# Editing a nanobody against 5-carboxymethyl-2-hydroxymuconate isomerase

The starting design was a 115-residue nanobody (VHH), modelled against a mostly helical surface of 5-carboxymethyl-2-hydroxymuconate isomerase from Pseudoalteromonas. All structures and binding outcomes here were computed rather than measured.

Target sequence: MPHIIIEHSPTLQIDASELLSSVHQSVIDSTLFDITTIKTRLIEYQACLLGDGKKDFVHVQIHLLEGRTQAQKQILSELVLARLQHVLSDSVSLSVHPYDLDPTIYRKN

Starting design: QLQLVESGGGLVQAGGSMRLSCAASRNVKFIYSGWHRQAPGKQRELVAKILVDLPIYADSVKGRFTISRDNTKNTVYLQMNSLKVEDTAVYYCAAILGLTWEEYWGQGTQVTVSS

The predicted pose of the binder on its target:
């Protein structure tokens, strides 16, 4: 079920399809989800300011139905973060956070 | 019944090297394979891990330790170089199966670094 939202700065130096597929594959590799249900997307912001003075960031939001343990969500975040560190420069600010969705109010077709 | 067996620990002089091994009793796919350590009077801490295929290191060991996996032997290795007295600890192998998310630990192996 997860919705994966990749947010990044306008000046990020990476091919968009490479970033998209790297994050998508890391979520597959977690084995937490049915592969056919993973929906990954990318948002490039028009502008940004970072408090530490860096030019670029990538932040990944992972919206999943509740039920995974804290350890599973921590490992998921670490896996996605490690993949980002592998494909991006050390100069890019990186962060990942999973969010539990309430299955009693979530709807899809 | 999956078992993890550590080997390779012992006594070594500061500046020396040592390699730890962690052999799994079955050929299975791990999402996580790693090494933790516990010094006397201290909490267990992460040393190094392989998350799927990506190695991750604690800051205290970066550049000195290397984690690797040999899938043909179902074994995870920790190569420890430039050892320091503060590396003295019991080293534990840990793994998580990707299929079941069950966590497994070895019994530990002592590493003692003398000055």
């Amino acid at each position: 079920m997860p919705h994966i939202i990749i947010e990044h700065s306008p000046t990020l130096q990476i091919d968009a399809s490479e970033l998209l597929s790297s994050v998508h594959q890391s979520v597959i590799d977690s084995t937490l989800f049915d592969i056919t249900t993973i929906k990954t997307r990318l948002i490039e912001y028009q502008a940004c300011l970072l408090g530490d003075g860096k030019k670029d960031f990538v932040h990944v939001q992972i919206h999943l139905l509740e039920g995974r343990t804290q350890a599973q969500k921590q490992i998921l975040s670490e896996l996605v973060l490690a993949r980002l560190q592998h494909v991006l420069s050390d100069s890019v600010s990186l962060s990942v956070h999973p969010y539990d969705l309430d299955p009693t109010i979530y709807r899809k077709n | 019944q999956l078992q993890l067996v550590e080997s390779g620990g012992g006594l070594v002089q500061a500046g020396g090297s040592m390699r730890l091994s962690c052999a799994a009793s079955r050929n299975v796919k791990f999402i996580y394979s790693g090494w933790h350590r516990q010094a006397p009077g201290k909490q267990r801490e992460l040393v190094a891990k392989i998350l799927v295929d990506l190695p991750i290191y604690a800051d205290s060991v970066k550049g000195r330790f290397t984690i690797s996996r040999d899938n043909t032997k179902n074994t995870v290795y920790l190569q420890m170089n430039s050892l320091k007295v503060e590396d003295t600890a019991v080293y534990y192998c840990a793994a998580i199966l990707g299929l079941t998310w069950e966590e497994y630990w070895g019994q530990g192996t002592q590493v003692t670094v003398s000055s």

Residues are numbered sequentially along each chain, without an antibody numbering scheme. The binder's CDR2 laid Leu51, Val52 and Leu54 against the surface around target Leu79 and Ala82, while its Lys49 and Asp53 formed salt bridges. In CDR3, Gly98 and Trp101 met the target loop containing Thr31. From CDR1, Ile31 touched target Ser30.

Each step edited the working design, meaning the best variant so far, and only edits that improved on it were kept.

## Step 1: Asp53Trp

Asp53Trp put a large aromatic ring in place of the carboxylate paired with target Arg83. The edit was predicted to weaken binding. The variant could not be placed reliably on the target, plausibly because the charge pair was gone.

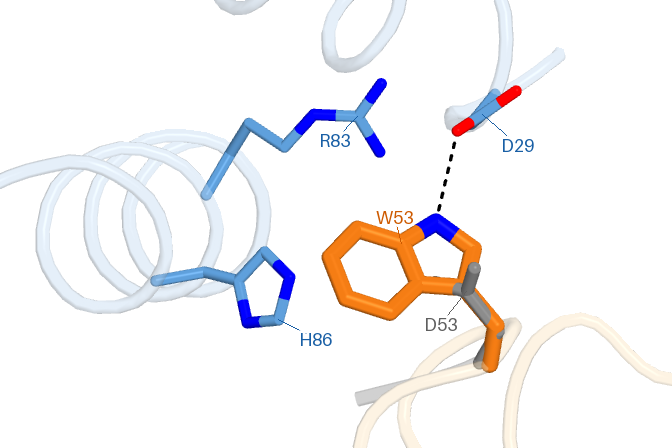
Asp53Trp, with the old side chain in gray, the new one in orange, and target Asp29, Arg83 and His86 in blue. Each close-up shows one of several predicted models, with close polar atoms joined by dashes; some don't hold up in repeat predictions, and the text doesn't count them.

## Step 2: Leu51Ile

Leu51Ile reshaped a side chain that rested against target Glu78 and Leu79. For this variant, predicted binding deteriorated, and its placement was uncertain. Isoleucine is also hydrophobic but branches closer to the backbone, so shape seemed to matter here.

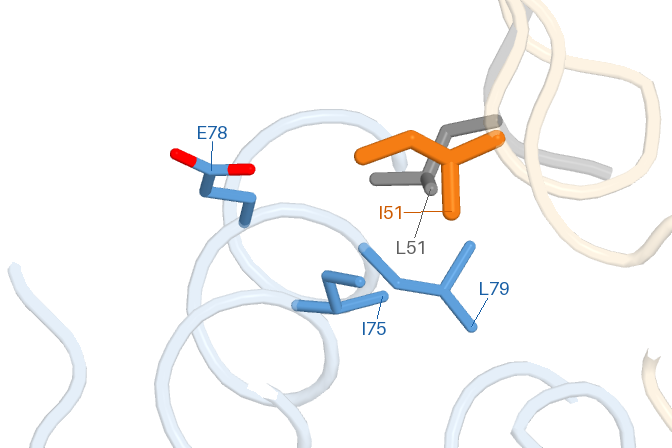
Leu51Ile beside target Ile75, Glu78 and Leu79.

## Step 3: Ile31Leu + Leu51Tyr

Ile31Leu altered the contact with target Ser30, while Leu51Tyr enlarged the residue facing target Glu78 and Leu79. In the calculations, the variant performed worse than the working design. No dependable binding geometry emerged. Tyrosine may have been too bulky, but the two effects could not be separated.

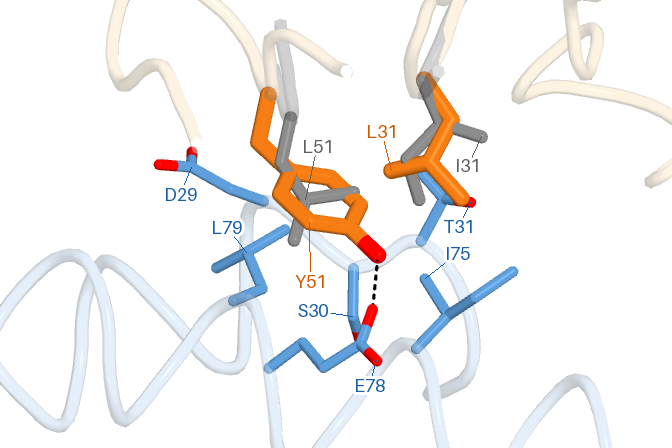
Ile31Leu + Leu51Tyr with target residues including Ser30, Glu78 and Leu79.

## Step 4: Gly98Leu

Gly98Leu added a side chain to a residue that made a backbone hydrogen bond to target Thr31. The edit was roughly neutral for predicted binding and was not kept. Leucine preserved the bond and also leaned on that threonine, apparently adding too little to matter.

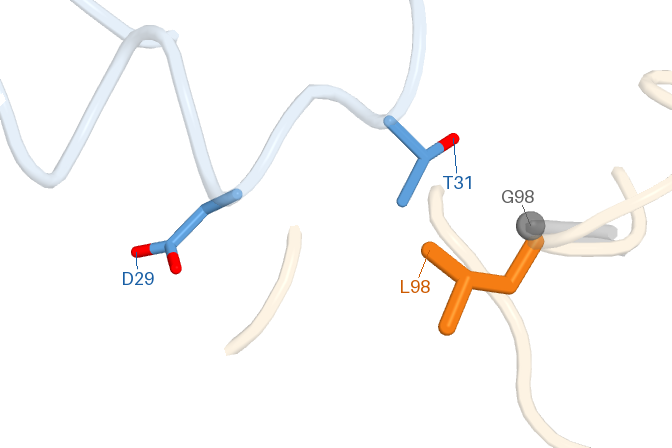
Gly98Leu near target Asp29 and Thr31.

## Step 5: Asp53Ser

Asp53Ser made the partner of target Arg83 small and uncharged. Compared with the working design, the variant showed a loss of predicted affinity, and its position was unresolved. Since both a small and a large replacement had fared worse, the missing negative charge was the likely common cause.

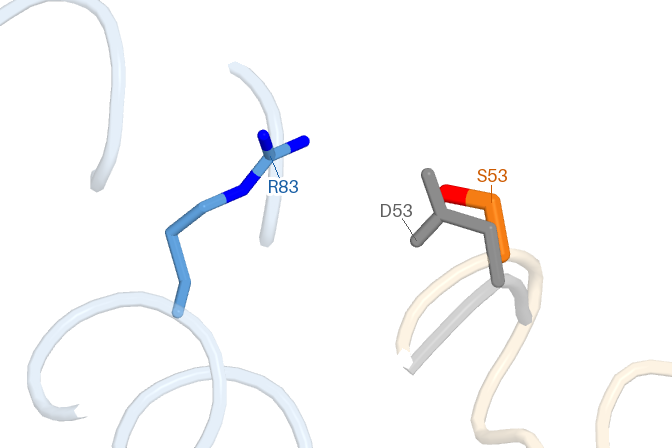
Asp53Ser beside target Arg83.

## Step 6: Trp101Thr

Trp101Thr shrank a residue that hydrogen-bonded to target Thr31 and lay against target Leu32, Gln72 and Ile75. The modelled complex suggested looser binding. It gave no trustworthy contacts, but threonine was probably too short to cover the same patch.

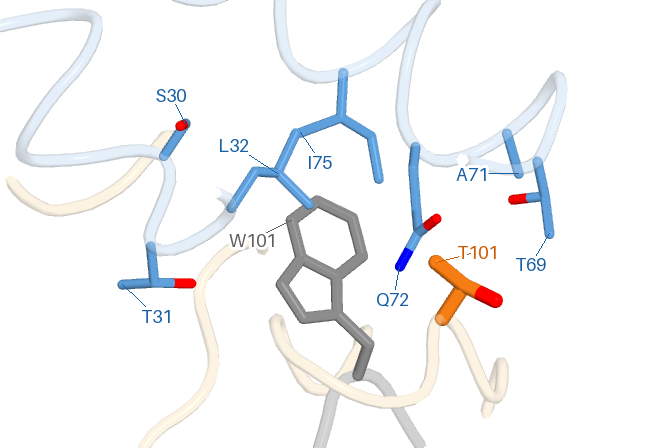
Trp101Thr among target residues including Thr31, Leu32, Gln72 and Ile75.

## Step 7: Leu51Arg

Leu51Arg brought a positive charge to the position touching target Glu78 and Leu79. The edit was predicted to weaken binding greatly, and the binder found no convincing orientation. Despite the nearby glutamate, a long, charged side chain probably could not reproduce leucine's close nonpolar fit.

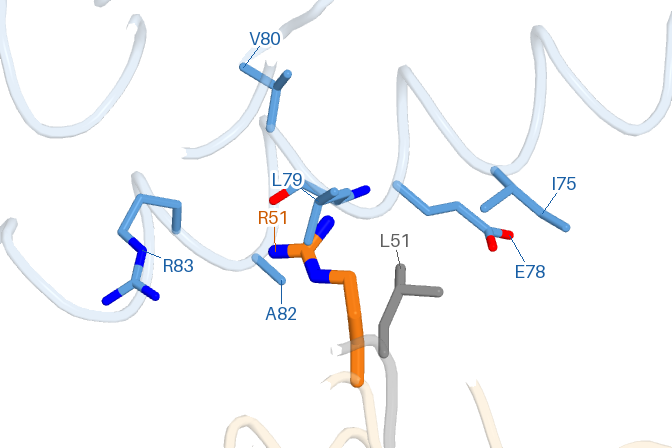
Leu51Arg laid onto the earlier design's pose, with target residues including Glu78, Leu79 and Arg83.

## Step 8: Leu54Glu

Leu54Glu placed an acid where leucine had contacted target Ala82, Arg83 and His86. Modelled binding deteriorated. The structure was too uncertain to show any new pairing with the arginine, and lost hydrophobic contact was a reasonable explanation.

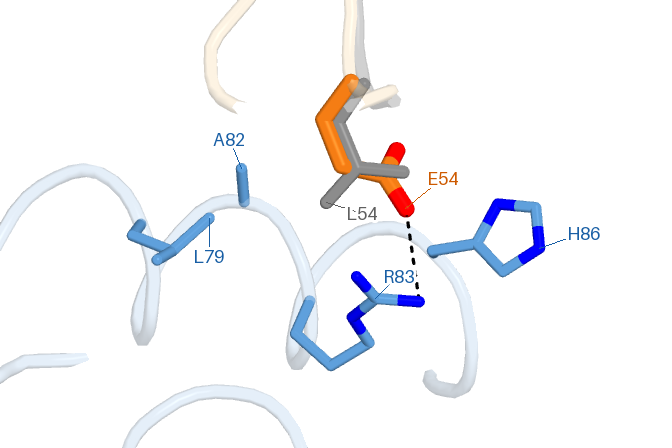
Leu54Glu with target Leu79, Ala82, Arg83 and His86.

## Step 9: Val52Ile

Val52Ile added one carbon to the side chain lying against target Asp29 and Leu79. The variant was computed to perform worse than the working design. Its contacts could not be established, but the result suggested little spare room around the valine.

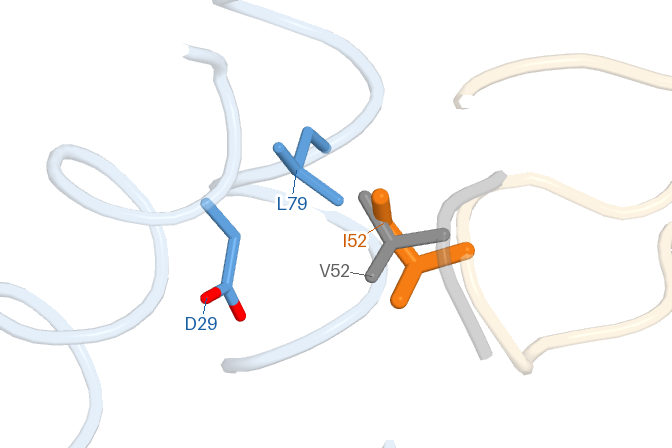
Val52Ile beside target Asp29 and Leu79.

## Step 10: Val52Gln + Asp53Arg

Val52Gln lengthened the residue touching target Asp29 and Leu79, and Asp53Arg reversed the charge facing target Arg83. Together they were a large setback for predicted binding, leaving no reliable complex. Repulsion between the arginines and a poorly fitting glutamine could both have contributed.

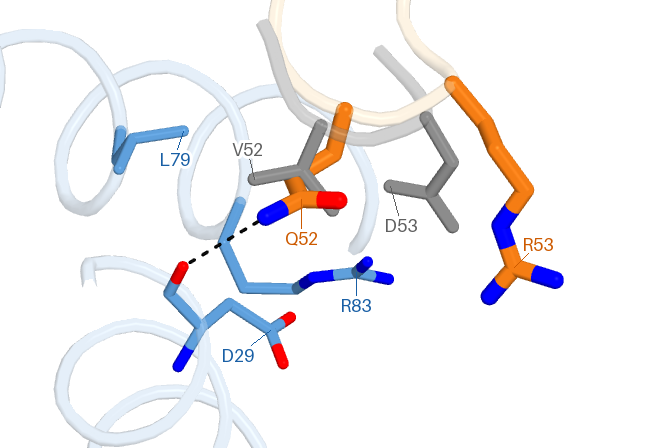
Val52Gln + Asp53Arg with target Asp29, Leu79 and Arg83.

## Step 11: Lys49Asn

Lys49Asn exchanged the lysine paired with target Glu78 for a shorter, neutral amide. The binder showed lower predicted affinity than the working design. Its placement was doubtful, probably because asparagine could not maintain the salt bridge.

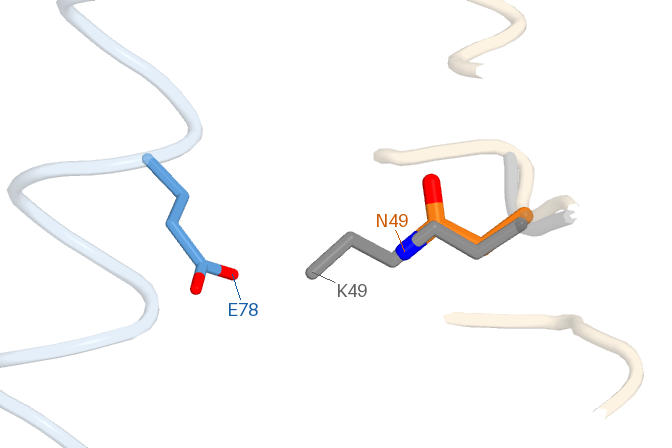
Lys49Asn beside target Glu78.

## Step 12: Val52Lys

Val52Lys introduced a positive charge where valine met target Asp29 and Leu79. The model suggested looser binding and did not settle on a clear arrangement. Like isoleucine and glutamine, lysine may have been too large for this site, whatever its attraction to the aspartate.

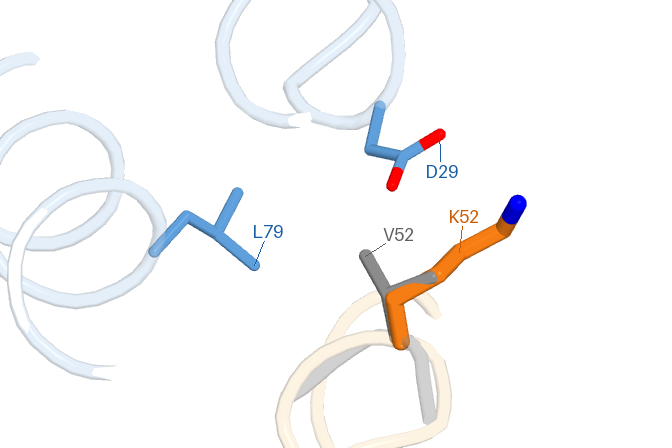
Val52Lys near target Asp29 and Leu79.

## Step 13: Leu51Ile + Leu54Arg

Leu51Ile, facing target Glu78 and Leu79, was combined with Leu54Arg, facing target Ala82, Arg83 and His86. The pair was predicted to weaken binding severely, and no contacts could be assigned with confidence. The loss exceeded that of Leu51Ile alone, suggesting an added cost from replacing the second leucine with a charged residue.

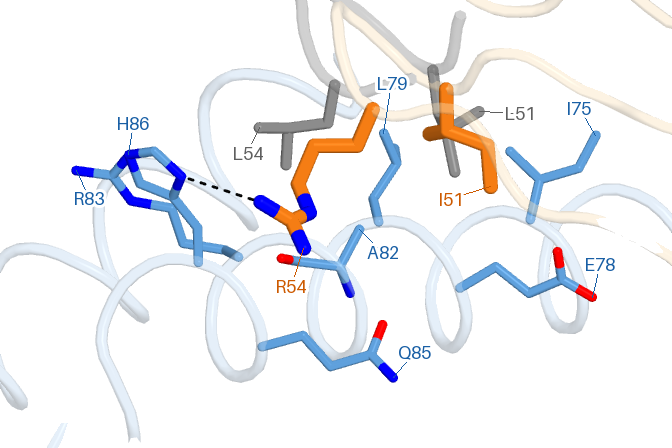
Leu51Ile + Leu54Arg with target residues including Glu78, Leu79, Arg83 and His86.

## Step 14: Leu99Tyr

Leu99Tyr changed a CDR3 residue that had no consistent contact with the target. Predicted binding improved, and the variant became the working design.

Tyr99 rested against target Thr31 and made a backbone hydrogen bond to it. Meanwhile, binder Gly98 lost its bond to that threonine, and binder Ile31 lost contact with target Ser30. The aromatic ring may have seated CDR3 well enough to outweigh those losses.

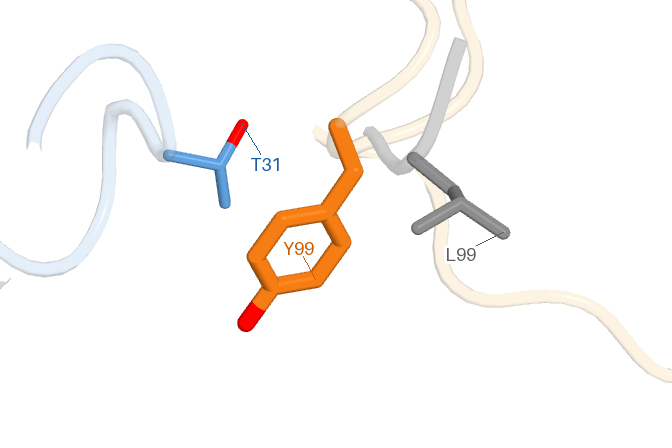
Leu99Tyr beside target Thr31.

## Step 15: Ser33Thr

Ser33Thr added a methyl group to a CDR1 residue with no sustained target contact. The variant performed better than the working design in the predictions, and the edit was carried forward.

Thr33 did not engage the target steadily either. However, binder Ile31 regained target Ser30, and binder Lys29 and Ile31 both reached target Thr31. The effect was probably indirect, with the branched threonine adjusting the conformation of CDR1.

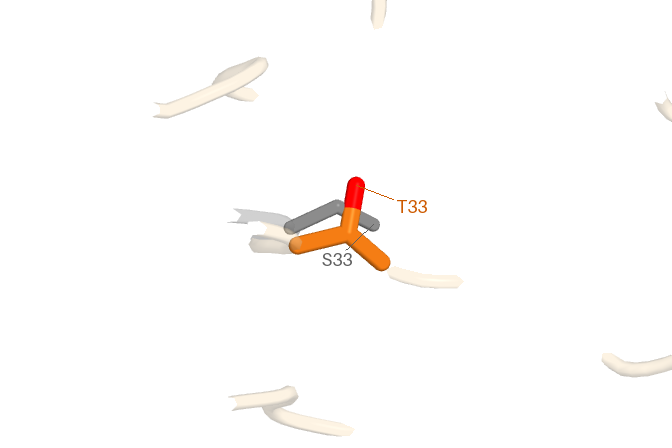
Ser33Thr, with no target residue close enough to be drawn.

## Step 16: Ile56Pro

Ile56Pro replaced a CDR2 residue that, in the working design, touched target Glu78. The edit was a setback for predicted binding and was dropped.

Proline did not keep that contact. Target His86 now met binder Pro55 instead of Leu54, and binder Lys29 left target Thr31. Consecutive prolines restrict the backbone and may have distorted CDR2.

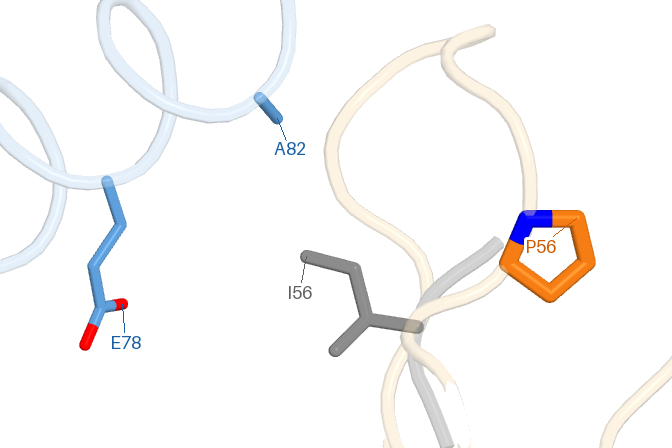
Ile56Pro near target Glu78 and Ala82.

## Step 17: Gly98Ala + Trp101Tyr

Gly98Ala added a methyl group where glycine only grazed target Thr31. Trp101Tyr changed the ring that hydrogen-bonded to target Thr31 and the Ser30 backbone while covering target Leu32, Gln72 and Ile75. The variant showed a gain in predicted affinity and became the working design.

Ala98 now pressed against target Thr31. Tyr101 gave up the bond to that threonine but kept the backbone bond and the same packing partners. Binder Lys29 and Ile31 also lost touch with target Thr31. Unlike the threonine of step 6, tyrosine seemed large enough to cover the patch, although neither edit could be credited alone.

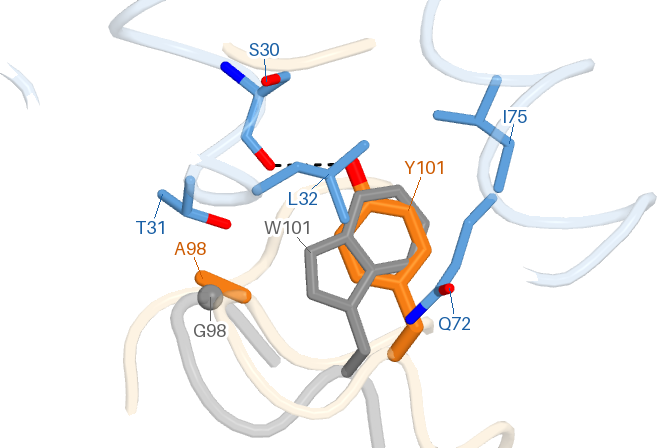
Gly98Ala + Trp101Tyr with target Ser30, Thr31, Leu32, Gln72 and Ile75.

## Step 18: Tyr99Phe + Tyr101Phe

Tyr99Phe + Tyr101Phe removed the hydroxyls from two binder residues. The first engaged target Thr31, and the second bonded to the backbone of target Ser30 while lying against Leu32, Gln72 and Ile75. The modelled complex suggested looser binding, so both tyrosines stayed.

Phe99 retained its predecessor's contacts, whereas Phe101 kept the packing but lost the hydrogen bond. That bond was the likeliest cause, though neither edit was tested separately.

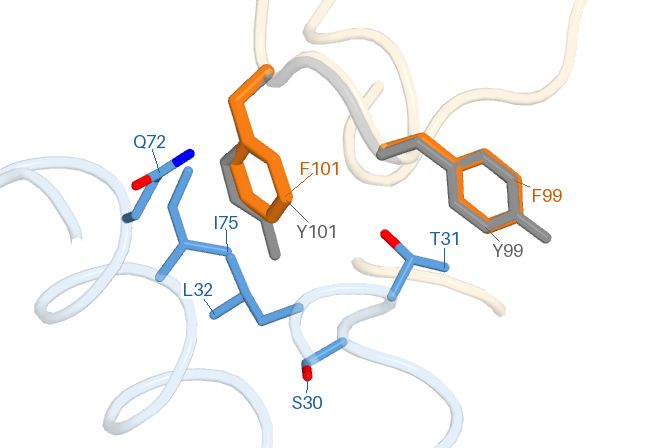
Tyr99Phe + Tyr101Phe with target Ser30, Thr31, Leu32, Gln72 and Ile75.

## The resulting design

The best design overall came from step 17 and carried Ser33Thr + Gly98Ala + Leu99Tyr + Trp101Tyr. Its predicted binding was far better than that of the start, and its interface was modelled with confidence.

Final design: QLQLVESGGGLVQAGGSMRLSCAASRNVKFIYTGWHRQAPGKQRELVAKILVDLPIYADSVKGRFTISRDNTKNTVYLQMNSLKVEDTAVYYCAAILAYTYEEYWGQGTQVTVSS

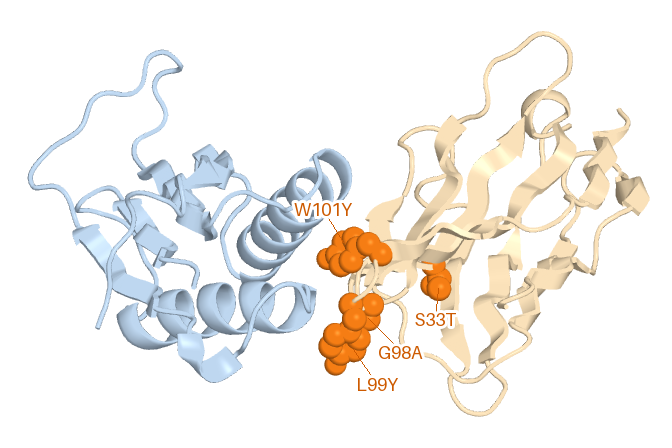
The final complex, with the target in pale blue, the binder in pale orange, and side chains that differ from the start as orange spheres.

## What this target wants from a binder

In CDR2, the predictions favored two salt bridges, binder Lys49 with target Glu78 and binder Asp53 with target Arg83. Alongside them they favored closely fitting aliphatic side chains: Leu51 and Val52 against target Leu79, and Leu54 against target Ala82, Arg83 and His86.

In CDR3, they favored tyrosine at position 99, against target Thr31, and an aromatic hydrogen-bond donor at 101, covering target Leu32, Gln72 and Ile75 while reaching the Ser30 backbone. Tyr101 combined with Ala98 did best. In CDR1, threonine at 33 appeared to support the contact between binder Ile31 and target Ser30.

The predictions argued against removing either CDR2 charge, placing charges on the three aliphatic positions, or making even conservative changes at binder positions 51 and 52. They also disfavored proline at 56, a small residue at 101, and removing both hydroxyls at 99 and 101.